Mutating a nanobody against an NlpC/P60 family protein

The surface this nanobody covers is made mostly of loops, bordered by helices and a bit of strand, and it mixes charged side chains with hydrophobic ones and exposed backbone. It belongs to an NlpC/P60 family protein from an unclassified Roseivivax, and the sequence used may be just one domain of that protein.

Target: MQWSDEWIGLRYAEGARGPHAFDCLGLFIALQKARHGREIPDPACSIQQAVRRRVVAGMKASGDWLPVDRPEAGDALLFRVGRHAVHVGYCLGPRLMLHTEREGPGSVIEDFTFEPWRARLNGVFRFNA

Starting nanobody: QVQLVESGGGSVQAGGSLRLSCAASGVTSSIRPMGWFRQAPGKQREFVAAIMWRAGLTYYADSVKGRFTITRDNAKNTMYLQMDSLKPEDTAVYYCNALARKGLYENEDYWGQGTQVTVSS

Every structure and effect described here comes from computational prediction, and none has been measured. Residues are numbered sequentially along each chain, without an antibody numbering scheme. Each mutant is made from the reference, the leading nanobody at that point, and compared with it.

The first mutant, N107F in CDR3, is predicted to bind much more weakly. The original asparagine hydrogen-bonds to the backbone of the target's G9, and with phenylalanine the nanobody cannot be placed reliably at all. A bulky ring with no polar atoms may be a poor partner for exposed backbone.

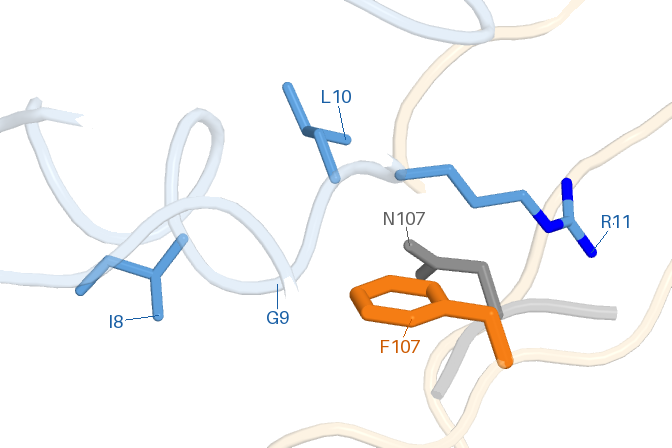
N107F beside target residues I8, G9, L10 and R11, with the old side chain in gray, the new one in orange and the target's residues in blue. The close-ups each come from a single predicted structure, whose polar contacts are dashed; the text goes by what most predictions agree on, which may be fewer bonds.

Combining R32K and P33N in CDR1, L57G in CDR2 and L99V in CDR3 is strongly disfavored by the calculation. In the reference, these positions lie against the target's E6 and L10, its P19, its A30 and K33, and its H20, respectively. The mutant has no trustworthy bound structure, and no single mutation can be blamed.

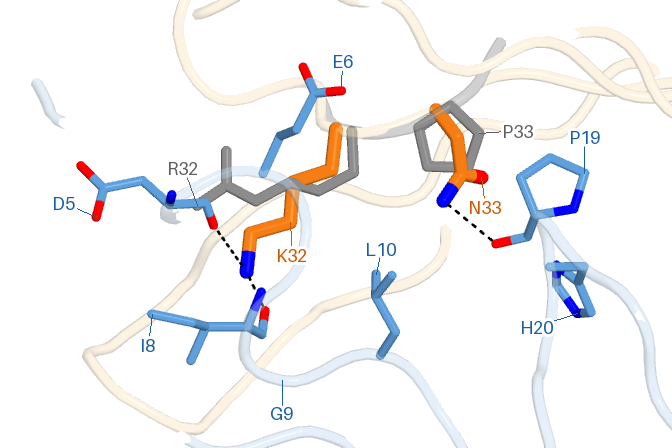
R32K and P33N with target residues D5, E6, I8, G9, L10, P19 and H20.

L99E, in CDR3, is predicted to bind more tightly. Leucine rests against the target's H20, whereas glutamate forms a salt bridge with its R11, and that pairing of opposite charges is the likely benefit. H20 loses its hydrogen bond with the nanobody's N97 but gains P33 and F47 as neighbors. The nanobody's R32 also picks up a hydrogen bond to the backbone of target I8. This mutant becomes the reference.

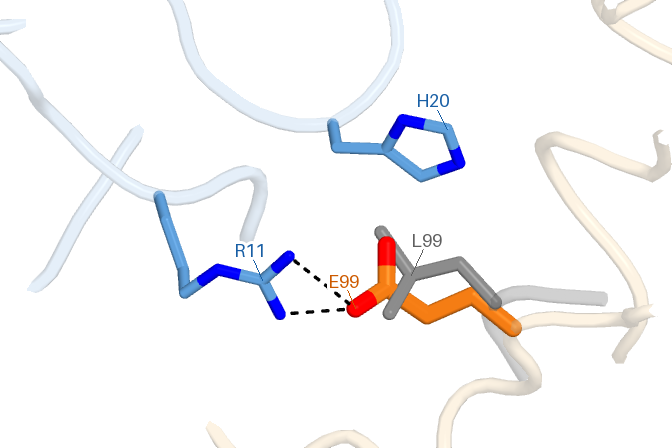
L99E with target residues R11 and H20.

N107T scores below the new reference. The asparagine's hydrogen bond to the backbone of target G9 disappears, and threonine only grazes G9 and R11. Although polar, threonine is short and branched, so it may not reach a partner from here.

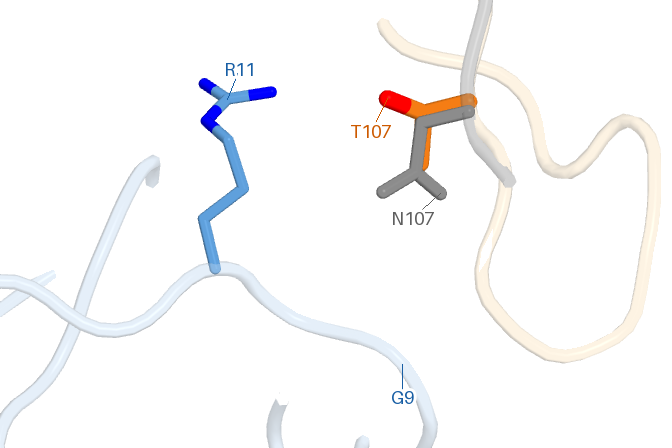
N107T with target residues G9 and R11.

E99W is expected to hurt. Tryptophan lies against the target's L10 and R11 and hydrogen-bonds to the backbone of G9, but it cannot keep the glutamate's salt bridge. Even with the nanobody's D109 now pairing with R11, the trade is unfavorable. Since leucine also trails glutamate, charge seems to matter more than hydrophobic surface at this position.

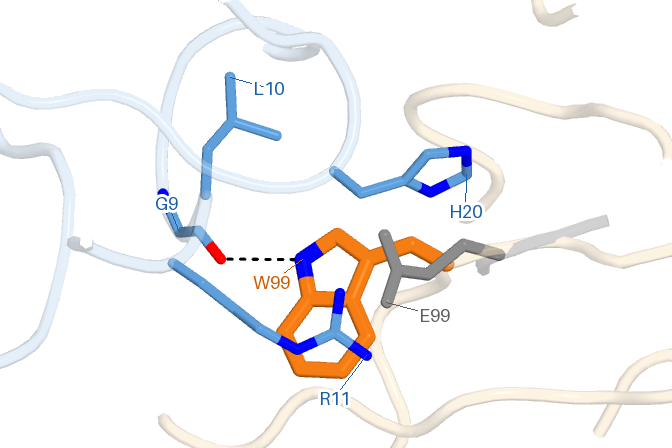
E99W with target residues G9, L10, R11 and H20.

In CDR2, A55I is predicted to stabilize the complex. Alanine touches the target's W7 and makes a backbone hydrogen bond to its E6. Isoleucine gives up that bond and sits against both residues, plausibly covering more of their nonpolar surface. Around it, the nanobody's R54 gains a salt bridge with E6, R32 bonds to the E6 backbone, and M52 trades E6 and W7 for the target's F22, while W53 loses its backbone bond to E6. The reference now carries L99E and A55I.

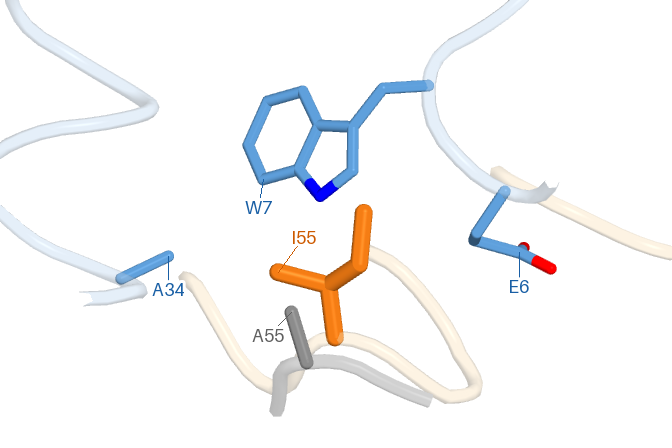
A55I with target residues E6, W7 and A34.

I55L, at the same position, is disfavored. Leucine still meets the target's E6 and W7, but the nanobody's M52 loses target F22 and its L57 loses target A30. The two side chains are isomers, which points to shape: branching close to the backbone may hold the loop in a better position.

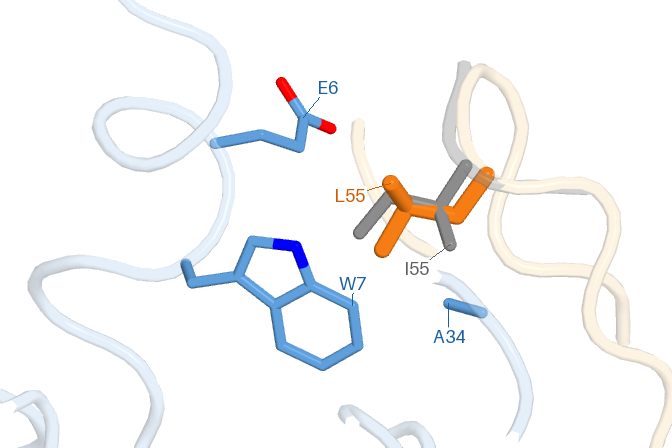
I55L with target residues E6, W7 and A34.

Y105T, in CDR3, is predicted to bind more weakly. Tyrosine spans the target's G9 and P105, while threonine keeps only P105. The nanobody's R32 also loses hydrogen bonds to the backbone of target E6 and G9, and its R101 loses the bond to the D5 backbone. A short, branched residue may unsettle these neighbors, which could matter more than the missing ring.

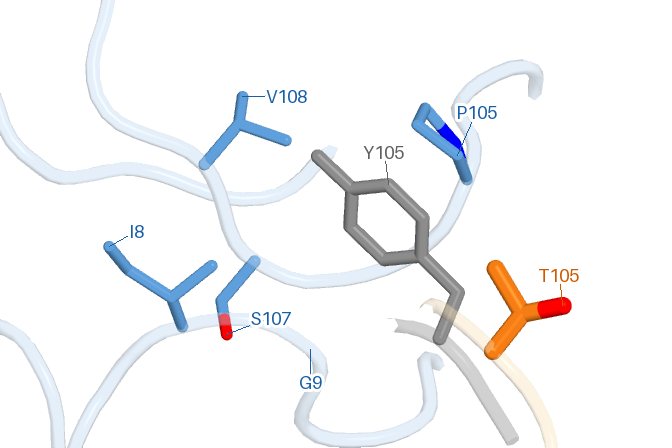
Y105T with target residues I8, G9, P105, S107 and V108.

In CDR1, P33Q scores about level with the reference. Proline touches the target's P19 and H20. Glutamine stays against P19 and hydrogen-bonds to its backbone but leaves H20, so the gain and loss may cancel. The mutation is not kept.

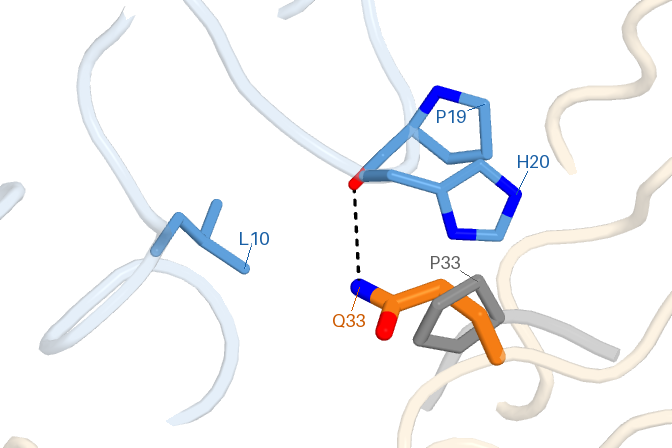
P33Q with target residues L10, P19 and H20.

M52F, in CDR2, is predicted to destabilize the complex substantially. Methionine lies against the target's P19 and F22, and phenylalanine keeps both while adding L10, so the contacts alone do not explain the result. Perhaps a flexible chain fits this hydrophobic patch in a way that a rigid ring cannot.

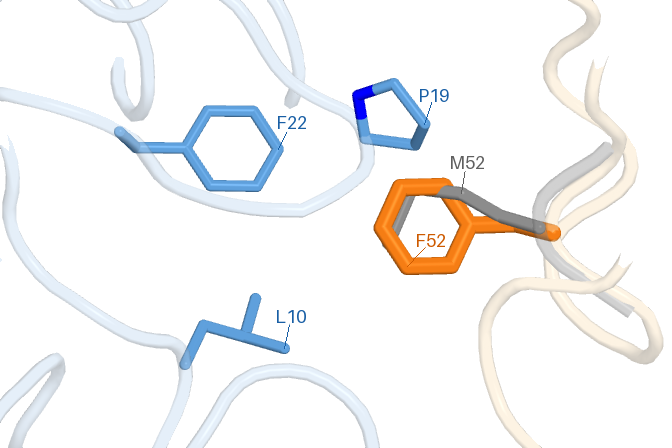
M52F with target residues L10, P19 and F22.

The mutant with R54L, L57Y and Y59A in CDR2 and N97S in CDR3 scores far below the reference. It replaces a salt bridge partner of the target's E6, a leucine against its A30, K33 and A34, a ring over its G18 and P19, and an asparagine that just brushes its H20. No dependable binding arrangement emerges, and the cost cannot be divided among the mutations.

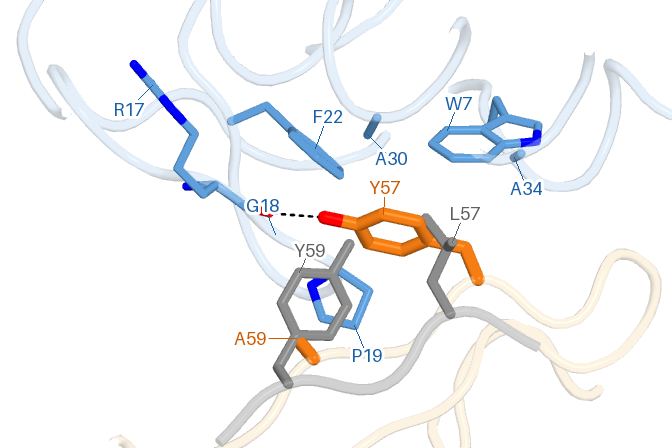
L57Y and Y59A with target residues W7, R17, G18, P19, F22, A30 and A34.

R32F, in CDR1, is expected to hurt badly. Arginine hydrogen-bonds to the backbone of the target's E6, I8 and G9 while lying along E6 and L10. Phenylalanine keeps only the L10 contact, and the nanobody's Y105 loses touch with G9. Arginine's broad tip can donate to several backbone carbonyls at once, and losing that ability probably accounts for the drop.

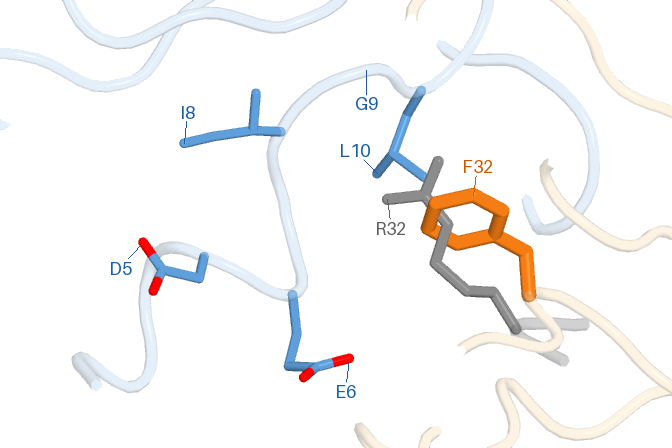
R32F with target residues D5, E6, I8, G9 and L10.

Together, P33I in CDR1, Y59F in CDR2, and K102R and L104I in CDR3 are favored by the calculation. Isoleucine 33 keeps proline's contacts with the target's P19 and H20. Phenylalanine 59 covers the target's G18 and P19 as tyrosine does, and also reaches F22. Position 102 has no persistent contact before or after, and position 104 only skims target I8 and G9 either way. Nearby, the nanobody's M52 swaps F22 for target W7 and L10, and L57 loses A34. Better hydrophobic packing around P19 is a reasonable guess, but no mutation can claim the credit alone. All four enter the reference.

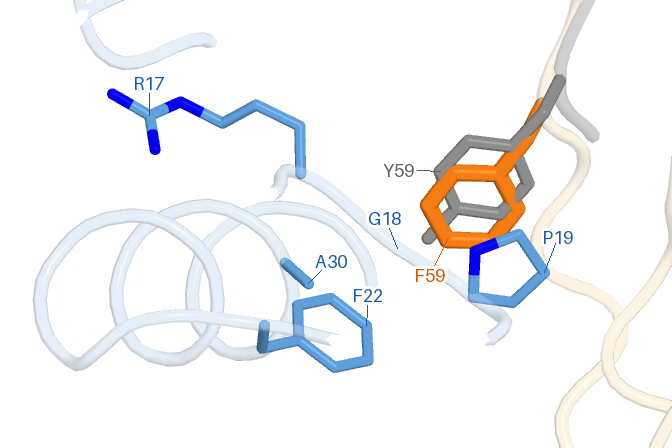
Y59F with target residues R17, G18, P19, F22 and A30.

N107E is predicted to make little difference. In this reference the asparagine has only a faint contact with the target's G9 and R11. Glutamate lies against R11 and forms a salt bridge with it, but the nanobody's E99 already pairs with that arginine, so another acid may have little to add. Asparagine stays.

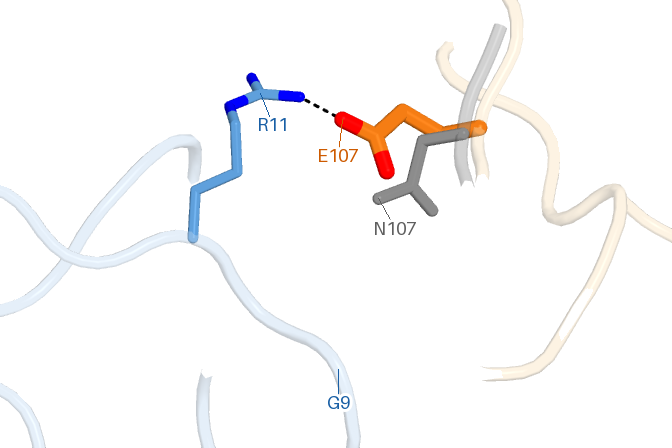
N107E with target residues G9 and R11.

F59L is predicted to bind far more weakly. Leucine keeps the target's G18 and P19 but falls short of F22, and the nanobody's F47 loses target H20. A hydrogen bond from N97 to H20 and a salt bridge from D109 to the target's R11 appear without making up the difference. Both tyrosine and phenylalanine have served in a reference, which suggests that a flat aromatic ring suits this glycine-proline stretch.

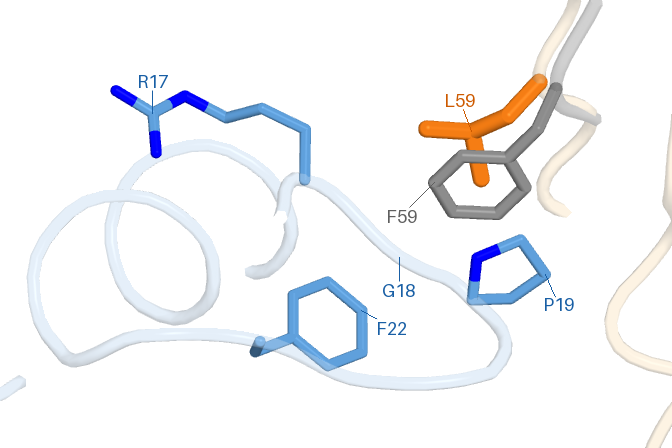
F59L with target residues R17, G18, P19 and F22.

Y105K scores much the same as the reference. Tyrosine here touches the target's I8, G9 and P105, whereas lysine makes only glancing contact with P105. The ring's contacts therefore look dispensable. Unlike threonine earlier, lysine leaves the hydrogen bonds of the nanobody's R32 and R101 in place, which may be why it is tolerated. The reference is unchanged.

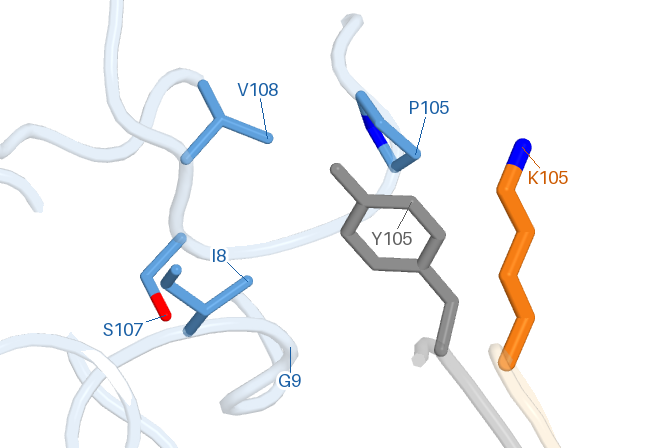
Y105K with target residues I8, G9, P105, S107 and V108.

Y105W is expected neither to help nor to hurt. Tryptophan gives up the target's I8, keeps G9 and P105, and spreads across G106, S107 and V108. Covering more of this region apparently earns little, and tyrosine is retained.

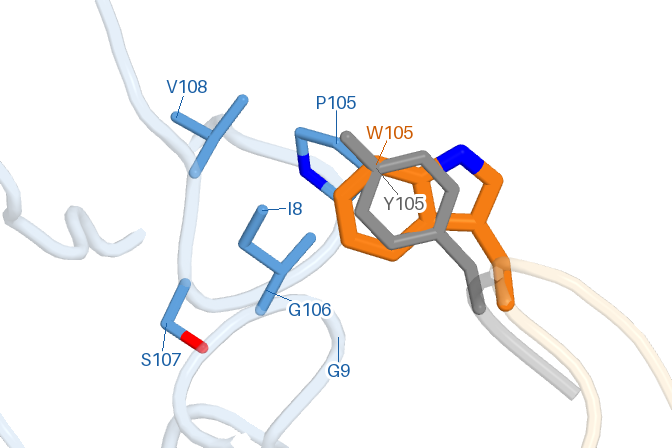
Y105W with target residues I8, G9, P105, G106, S107 and V108.

Combining R54F in CDR2 with Y105W, N107I and D109R in CDR3 is heavily disfavored. Phenylalanine 54 still touches the target's E6 but cannot form the salt bridge. Tryptophan 105 spreads out as before and adds a backbone hydrogen bond to target R11. Isoleucine 107 hardly reaches R11, and arginine 109 loses the aspartate's slight contact with it while bringing a like charge to the area. The nanobody's F37 also loses target H20. Since Y105W is neutral alone, suspicion falls on the other mutations or on the combination.

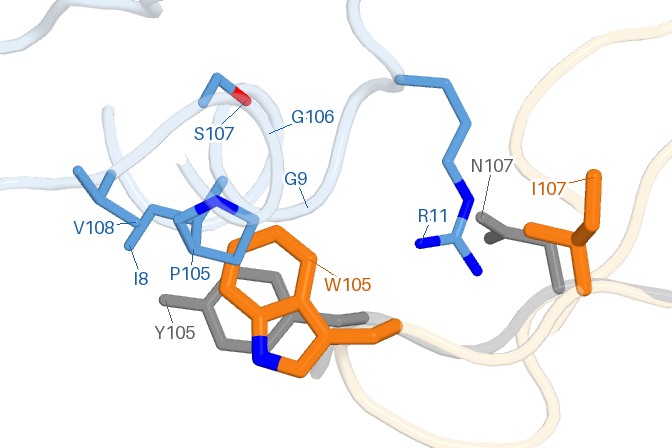
Y105W and N107I with target residues I8, G9, R11, P105, G106, S107 and V108.

The best design overall carries P33I, A55I, Y59F, L99E, K102R and L104I. It is predicted to bind much more tightly than the starting nanobody, and its interface is modelled with confidence.

Final nanobody: QVQLVESGGGSVQAGGSLRLSCAASGVTSSIRIMGWFRQAPGKQREFVAAIMWRIGLTFYADSVKGRFTITRDNAKNTMYLQMDSLKPEDTAVYYCNAEARRGIYENEDYWGQGTQVTVSS

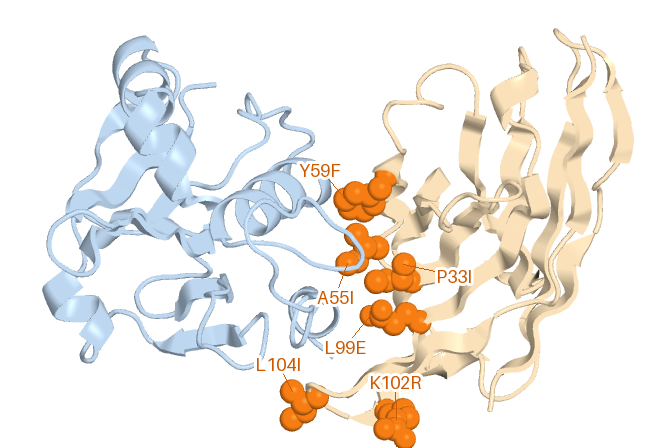
The whole final complex, with the target in pale blue, the nanobody in pale orange and the side chains that differ from the start as orange spheres.

For this target, the predictions favor polar partners along the stretch from D5 to R11. On the nanobody, that means arginine at 32 to bond with exposed backbone and glutamate at 99 to pair with R11. R54 pairs with the target's E6 and R101 bonds to its backbone, though neither is tested alone.

Beside that stretch, they favor hydrophobic side chains of the right shape: isoleucine at 55 against the target's E6 and W7, methionine at 52 among its W7, L10 and P19, and an aromatic ring at 59 over its G18, P19 and F22. The nanobody's I33 and framework residues F37 and F47 surround target H20, and L57 rests on the helix bearing A30 and K33. There is more freedom at 105, where tyrosine, lysine and tryptophan score alike, and at 107, which accepts asparagine or glutamate.

The calculation disfavors phenylalanine at 32, 52 or 107, leucine at 55 or 59, leucine or tryptophan at 99, and threonine at 105 or 107. Touching more of the target is not enough to improve predicted binding, and the favored side chains are those whose charge and shape suit the spot they cover.